# A nanobody at the surface of an archaeal DUF4258 protein

The starting design was a 119-residue nanobody that set all three CDR loops against a DUF4258 domain-containing protein from an uncultured archaeon. All structures and outcomes described here were computed, with each predicted complex judged at its interface, and none was measured.

Target: MKIIFTNHAKVKFKILERHGFKITEDHIKETVENPASKTHGRKDRLIMQRPFDDTHMLRVICEVESNDNVKVIMFYPARRDRYEN

Starting nanobody: EVQLVESGGGLVQPGGSLRLSCAASGRTSDIFMMGWFRQAPGQEREFVALILWEIGITDYSDSAKGRFTISRDNAKNTVYLQMNSLKPEDTGVYFCAAEGIYSDTWDYWGQGTQVTVSS

Modelled complex:
């Protein structure tokens, strides 16, 4: 599996890190490869999520191009209590 | 779809303050972040400030730092830009914008609100 980040997604790493969310490419890869939840979102996107810390999930919005390529469109920490269903 | 409606623009003297509002409606659960851009006559639209919707992280352009504050009211689906110590170079049309969680760009834009800083 080959994971591809957009330039816009890369800028988000910097913003989140400045504010105490040290989300790494390895966290993103783990969420894509071993999601705790995988659902279909709008615009043919996949929503993959995995616990990140005690209060947050890491959500990754991605597009699967070929079976070997996953393009990360968006990722962000989200509060765990908003995704109980 | 997300709709954005700005308000709060006007004429103000140098050194004064204004508070812009942007109300979001429609599929607001799709919003990742909201922000403000501005465009002076004859110039390109430029970034002013952003706020990540769920976690409240903010970022500012160099010209906005220390003078402007972006904030949100989640109950009203509304974002504010508090602008203090206004200068004539802050004059322009201020646009509210939003980026959805399914996109890698700013998808949604308001109509803009005019801010004029002049004696």
């Amino acid at each position: 599996m080959k994971i591809i980040f957009t330039n816009h997604a890369k800028v988000k790493f910097k913003i989140l890190e400045r504010h105490g969310f040290k989300i790494t490419e390895d966290h993103i890869k783990e969420t894509v490869e071993n999601p705790a939840s995988k659902t279909h979102g709008r615009k043919d996107r996949l929503i993959m999520q995995r616990p990140f810390d005690d209060t947050h999930m890491l959500r990754v919005i991605c597009e699967v191009e070929s079976n070997d390529n996953v393009k990360v469109i968006m990722f962000y920490p989200a509060r765990r209590d908003r995704y109980e269903n | 779809e997300v709709q954005l409606v700005e308000s709060g623009g006007g004429l103000v003297q140098p050194g004064g303050s204004l508070r812009l509002s942007c109300a979001a409606s429609g599929r607001t659960s799709d919003i990742f972040m909201m922000g403000w851009f501005r465009q002076a006559p004859g110039q390109e639209r430029e970034f002013v400030a952003l706020i990540l919707w769920e976690i409240g992280i903010t970022d500012y352009s160099d010209s906005a730092k220390g003078r402007f504050t972006i904030s949100r009211d989640n109950a009203k689906n509304t974002v504010y830009l508090q602008m203090n110590s206004l200068k004539p170079e802050d004059t322009g049309v201020y646009f509210c914008a939003a980026e959805g969680i399914y996109s890698d760009t700013w998808d949604y834009w308001g109509q803009g609100t005019q801010v004029t800083v002049s004696s």

Numbering runs sequentially along each chain, not by an antibody scheme. In CDR1, Asp30 formed a salt bridge with target Arg42, while Phe32 lay against target Lys12, Met74 and Tyr76. CDR2 stretched from the target's helical Arg18 and His19 across Phe21 and Pro77 to Arg82. In CDR3, Glu99 engaged target His8 and Lys12, while Ile101 and Tyr102 rested on the target's strands.

## M33G + E54T

The first candidate combined M33G in CDR1 with E54T in CDR2, and predicted binding was essentially unchanged. Met33 had only grazed target His8, and glycine made no lasting contact. Thr54 gave up the glutamate's salt bridge to target Arg82, but binder Asp104 gained one with target Lys71. Such gains may have offset the losses, and the starting design remained the current lead.

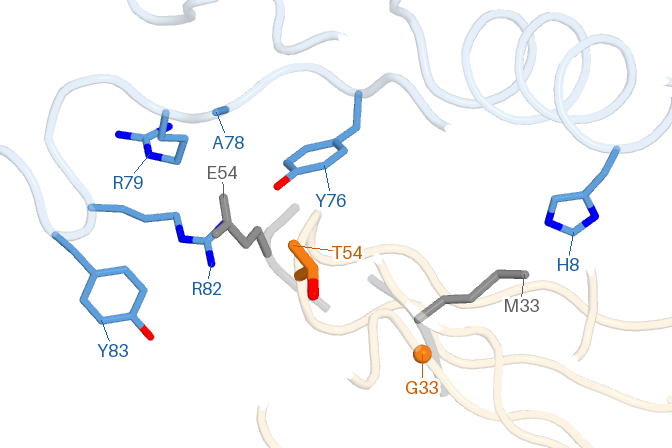
M33G and E54T near target His8, Tyr76 and Arg82, with old side chains in gray, new ones in orange and target residues in blue. Each close-up shows one of several predicted models, with close polar atoms joined by dashes; a bond that most other predictions lack is treated as absent in the text.

## D30T + T105L

Pairing D30T in CDR1 with T105L in CDR3 was predicted to be harmful. The candidate could not be placed reliably on the target. Threonine lacks the charge with which Asp30 had bridged to target Arg42, and leucine added bulk where Thr105 had only skimmed target His8. Either could have been responsible.

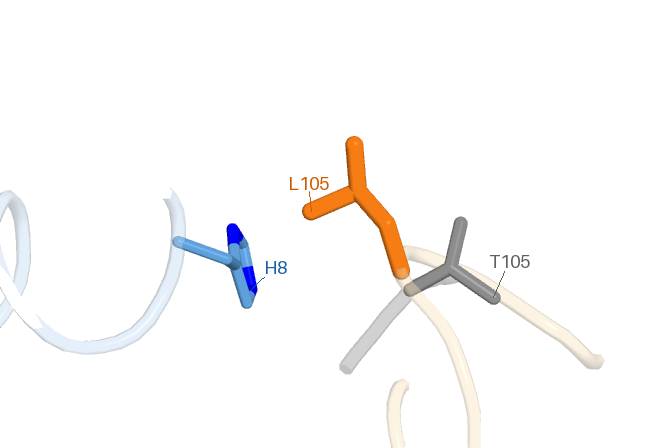
T105L beside target His8, with the candidate laid onto the earlier design's pose.

## E99D + G100N

The adjacent CDR3 mutations E99D and G100N ranked lower and left the binding mode uncertain. Glu99 had hydrogen-bonded to target His8, paired with Lys12 and touched Met74, which Gly100 also brushed. Aspartate keeps the charge on a shorter arm, and asparagine restricts a backbone that glycine leaves flexible, but their effects could not be separated.

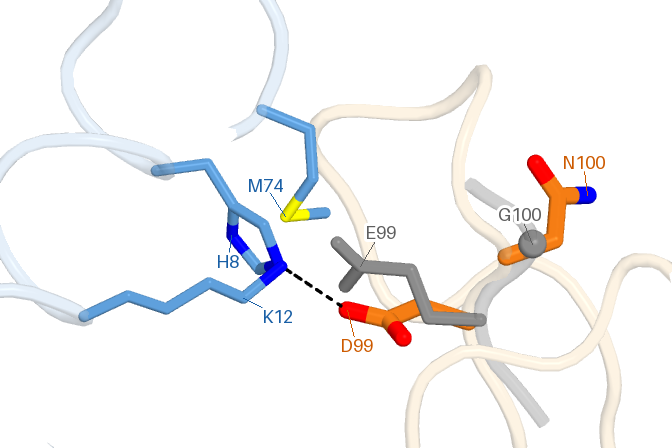
E99D and G100N near target His8, Lys12 and Met74.

## I55L

On its own, I55L in CDR2 was predicted to be harmless. Leucine covered target Phe21 and Pro77 as isoleucine had, so this nonpolar patch seemed indifferent to where the side chain branched. The current lead stayed as it was.

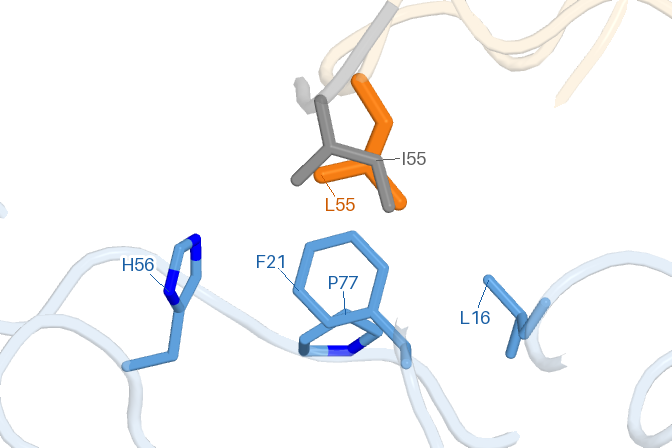
I55L beside target Phe21 and Pro77.

## I55N + Y102R

With I55N in CDR2 and Y102R in CDR3, predicted binding was reduced. No dependable arrangement of the complex emerged. Asparagine put a polar amide where Ile55 had met target Phe21 and Pro77. Arginine replaced a ring that had lain against target Gly41, Arg42, Arg45 and Ile47, bringing positive charge to an already basic site. Both are plausible liabilities.

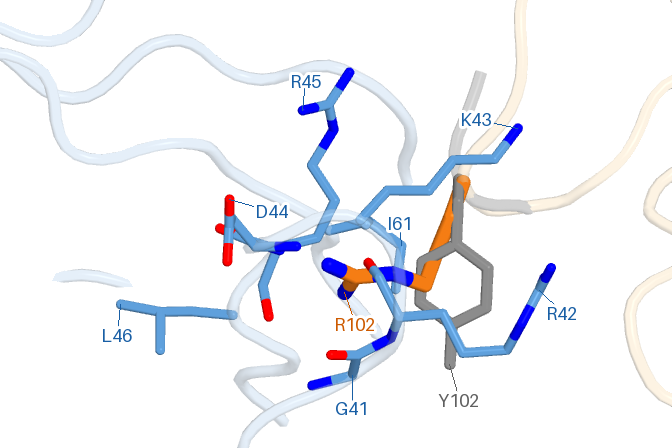
Y102R near target Gly41, Arg42, Lys43 and Arg45, with the candidate laid onto the earlier design's pose.

## L52M

The CDR2 mutation L52M improved predicted binding. Leu52 had scarcely reached target Leu16, whereas methionine settled against both Ile15 and Leu16, probably because its longer, flexible chain could span the gap to this hydrophobic helix face. Binder Asp59 also gained contact with Ile15, although Ile55 lost target Phe21. This candidate became the current lead.

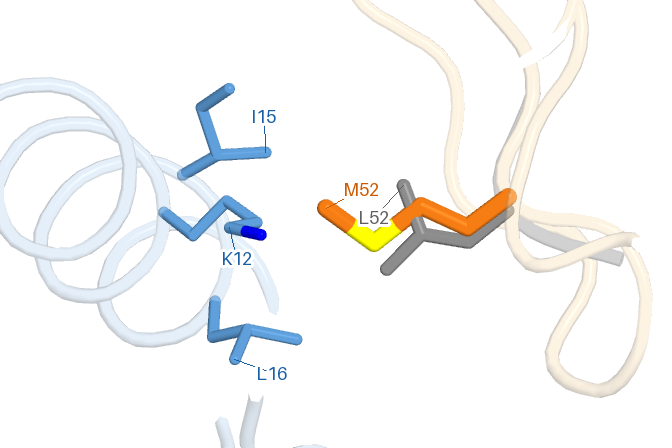
L52M facing target Lys12, Ile15 and Leu16.

## I55L + I101Y

Combining I55L in CDR2 with I101Y in CDR3 ranked higher. Leu55 kept the contact with target Pro77 and Tyr101 kept the one with target Tyr76, while neighboring binder Tyr102 gained a backbone hydrogen bond to target Arg45. The earlier neutrality of I55L points toward Tyr101, whose ring may have seated the loop better, though it was not tested alone. Both mutations were carried forward.

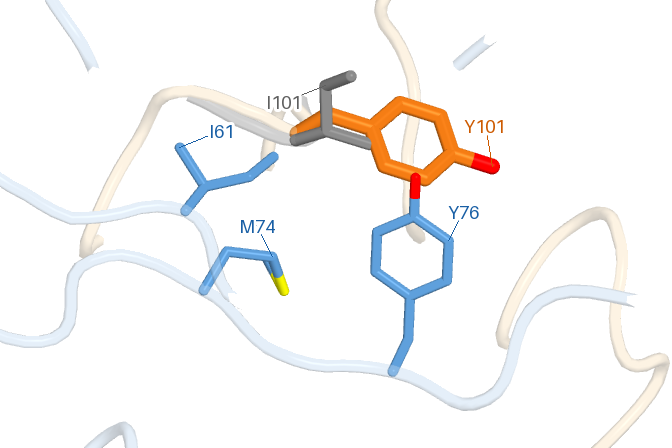
I101Y near target Ile61, Met74 and Tyr76.

## E99R + Y101E

A candidate carrying E99R and Y101E, both in CDR3, ranked far lower. Its position on the target was unresolved. Arginine reversed the charge facing target Lys12, and glutamate replaced the ring against target Tyr76 with a carboxylate. Repulsion, lost nonpolar contact or both could account for the drop.

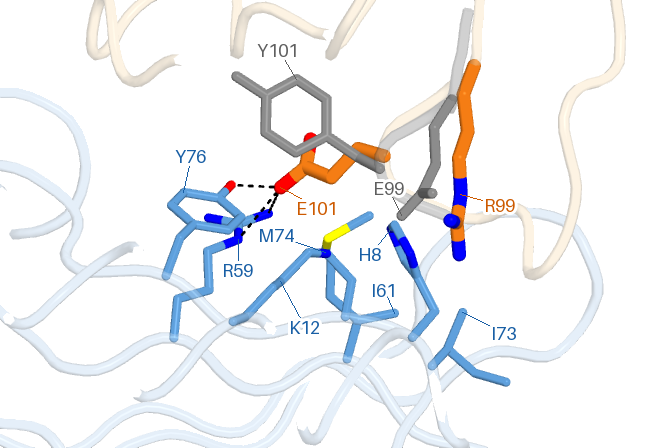
E99R and Y101E near target His8, Lys12, Met74 and Tyr76.

## T105S

T105S in CDR3 left predicted binding unchanged. Serine, like threonine, made only glancing contact with target His8, so the missing methyl group apparently mattered little. The mutation was not kept.

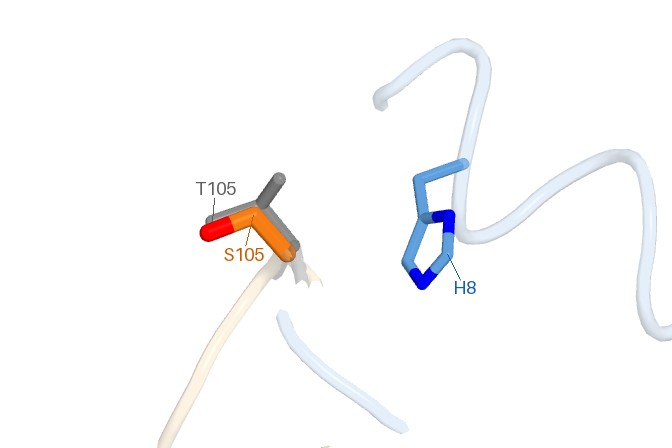
T105S beside target His8.

## G100S

Introducing G100S into CDR3 was predicted to be harmless. Serine stayed at the fringe of target Met74, as glycine had, and binder Tyr102 lost contact with target Ile47. The loop evidently had room for a small side chain, but the current lead was retained.

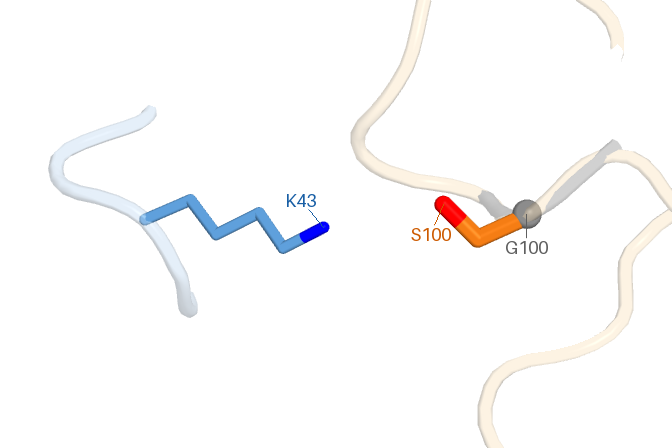
G100S, shown with target Lys43.

## E99N

The single CDR3 mutation E99N was predicted to be helpful. Asparagine preserved the hydrogen bond to target His8 but gave up the salt bridge to Lys12 and the close packing with His8 and Met74. The contacts alone do not explain the gain. Perhaps a neutral amide was less costly to shield from water than a carboxylate. This candidate took over as the current lead.

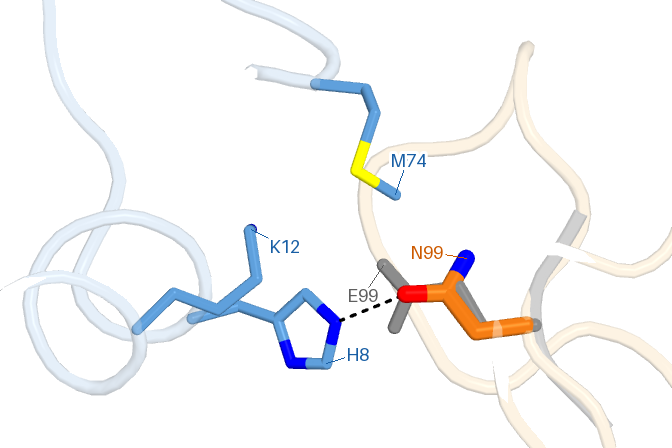
E99N near target His8, Lys12 and Met74.

## D30S + N99I

Predicted binding was sharply reduced by D30S in CDR1 together with N99I in CDR3. The docking became unreliable. Serine removed the charge that had paired with target Arg42, and isoleucine has no polar group to hydrogen-bond with target His8. As with D30T, the loss of Asp30 came with a second mutation, so its share was unclear.

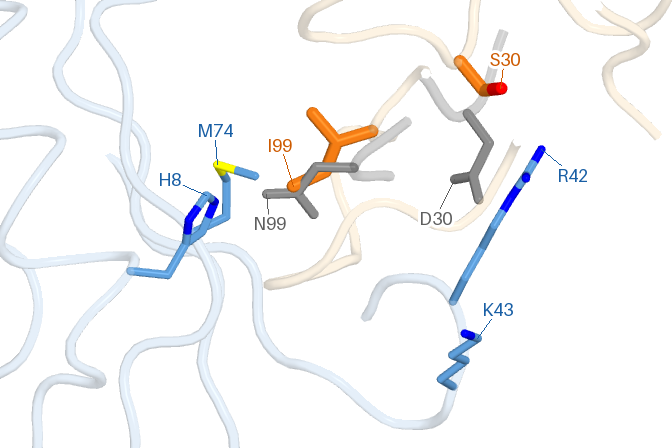
D30S and N99I near target Arg42, His8 and Met74.

## T105S with Asn99

Tried on the lead that now carried Asn99, T105S again ranked about level. This CDR3 position remained marginal to target His8. Binder Thr58 lost its backbone hydrogen bond to target His19 without evident cost, and the lead did not change.

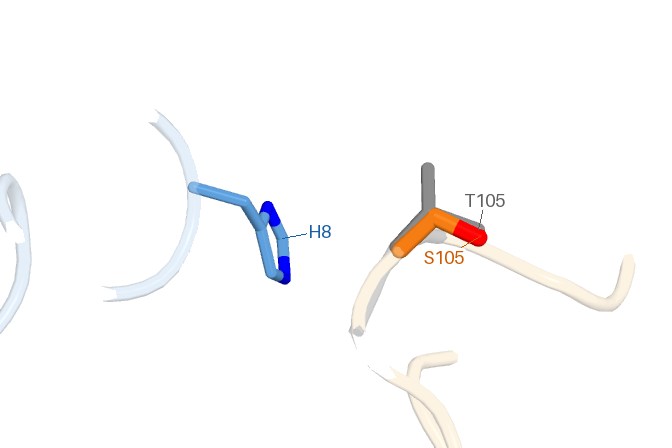
T105S next to target His8.

## Y102W

Enlarging the CDR3 ring with Y102W made no clear difference to predicted binding. Tryptophan retained the tyrosine's contacts with target Gly41, Arg42, Arg45, Ile47 and Ile61, including the backbone hydrogen bond to Arg45, and also reached Lys43. That extra surface was not enough to displace the current lead.

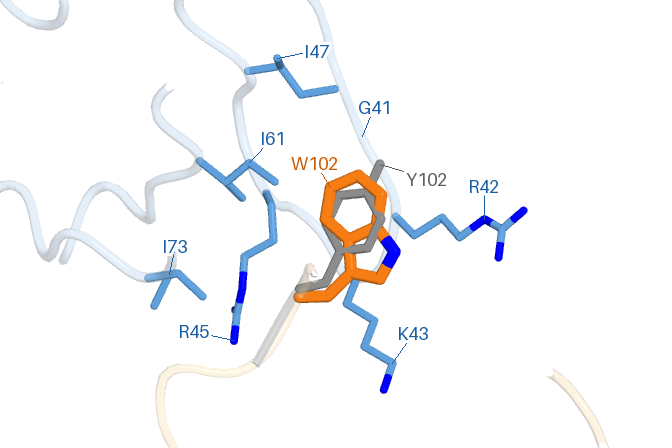
Y102W among target Gly41, Arg42, Lys43, Arg45, Ile47 and Ile61.

## G100S + Y102W

Made together in CDR3, G100S and Y102W improved predicted binding. Trp102 again extended to target Lys43, and Ser100 still only brushed target Met74. Elsewhere, binder Asp30 fitted more closely against target Arg42, Tyr101 reached target Ile61 and Asp104 met target Thr6, while the Thr58 hydrogen bond to target His19 was lost. Neither mutation had helped alone, so serine may have favored a loop shape that suited the larger ring. The pair was carried forward.

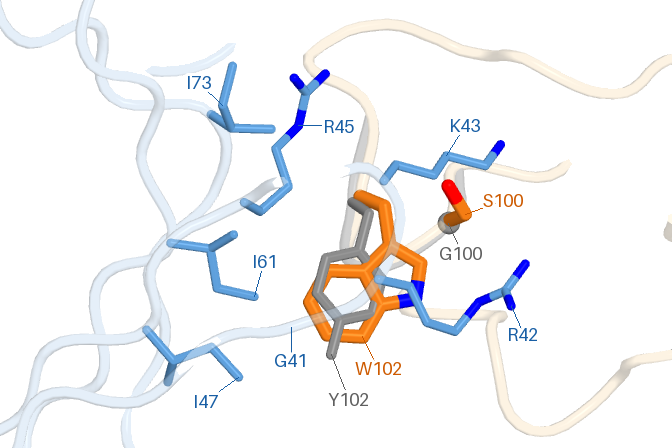
G100S and Y102W near target Arg42, Lys43, Arg45, Ile47 and Ile61.

## W102Y

The CDR3 reversion W102Y, with Ser100 left in place, ranked lower. Tyrosine held on to target Arg42, Arg45 and Ile61 and kept the backbone hydrogen bond, but no longer covered Gly41, Lys43 or Ile47. This supported the idea that Ser100 paid off only alongside the broader indole, and Trp102 stayed.

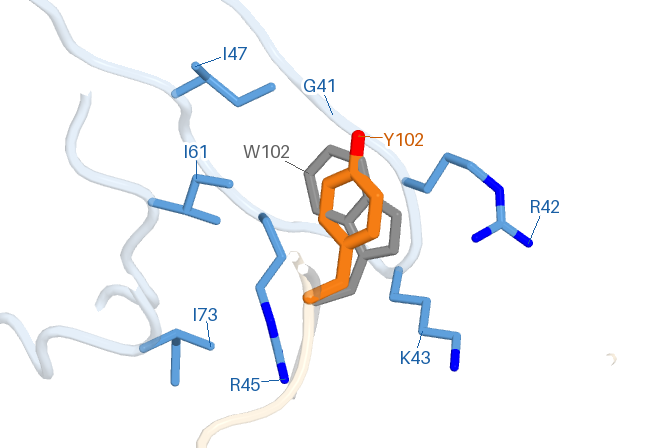
W102Y among target Gly41, Arg42, Lys43, Arg45, Ile47 and Ile61.

## The final design

The best design carried L52M + I55L + E99N + G100S + I101Y + Y102W. It ranked far higher than the starting nanobody, and its interface was predicted with confidence.

Final nanobody: EVQLVESGGGLVQPGGSLRLSCAASGRTSDIFMMGWFRQAPGQEREFVALIMWELGITDYSDSAKGRFTISRDNAKNTVYLQMNSLKPEDTGVYFCAANSYWSDTWDYWGQGTQVTVSS

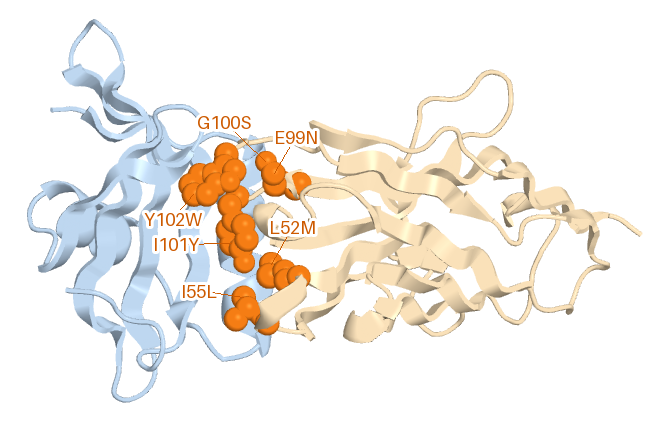
The whole final complex, with the target in pale blue, the binder in pale orange and the side chains that differ from the start as orange spheres.

## What this target wants from a binder

On the target's strands, the predictions favor aromatic residues from CDR3: binder Tyr101 against target Tyr76 and Ile61, and Trp102, accompanied by Ser100, across the patch formed by target Gly41, Arg42, Lys43, Arg45 and Ile47. Binder Phe32, never varied, covers target Lys12, Met74 and Tyr76 nearby. At binder position 99, a neutral asparagine hydrogen-bonded to target His8 is preferred over the original glutamate. In CDR2, the predictions favor methionine at 52 to reach target Ile15 and Leu16, and accept leucine or isoleucine at 55 against target Pro77.

Acidic binder residues meet the surrounding basic side chains: Asp30 with target Arg42, Glu54 with Arg82, Asp59 with Arg18 and Asp104 with Lys71. Not every salt bridge is essential, since a candidate lacking Glu54 held its rank. Binder position 105 tolerates threonine or serine.

The predictions disfavor candidates that remove the charge at 30, put arginine, isoleucine or aspartate at 99, place charges at 101 or 102, or introduce Asn55, Asn100 or Leu105. All of these were tried only in pairs, so each is a caution rather than an individually established liability.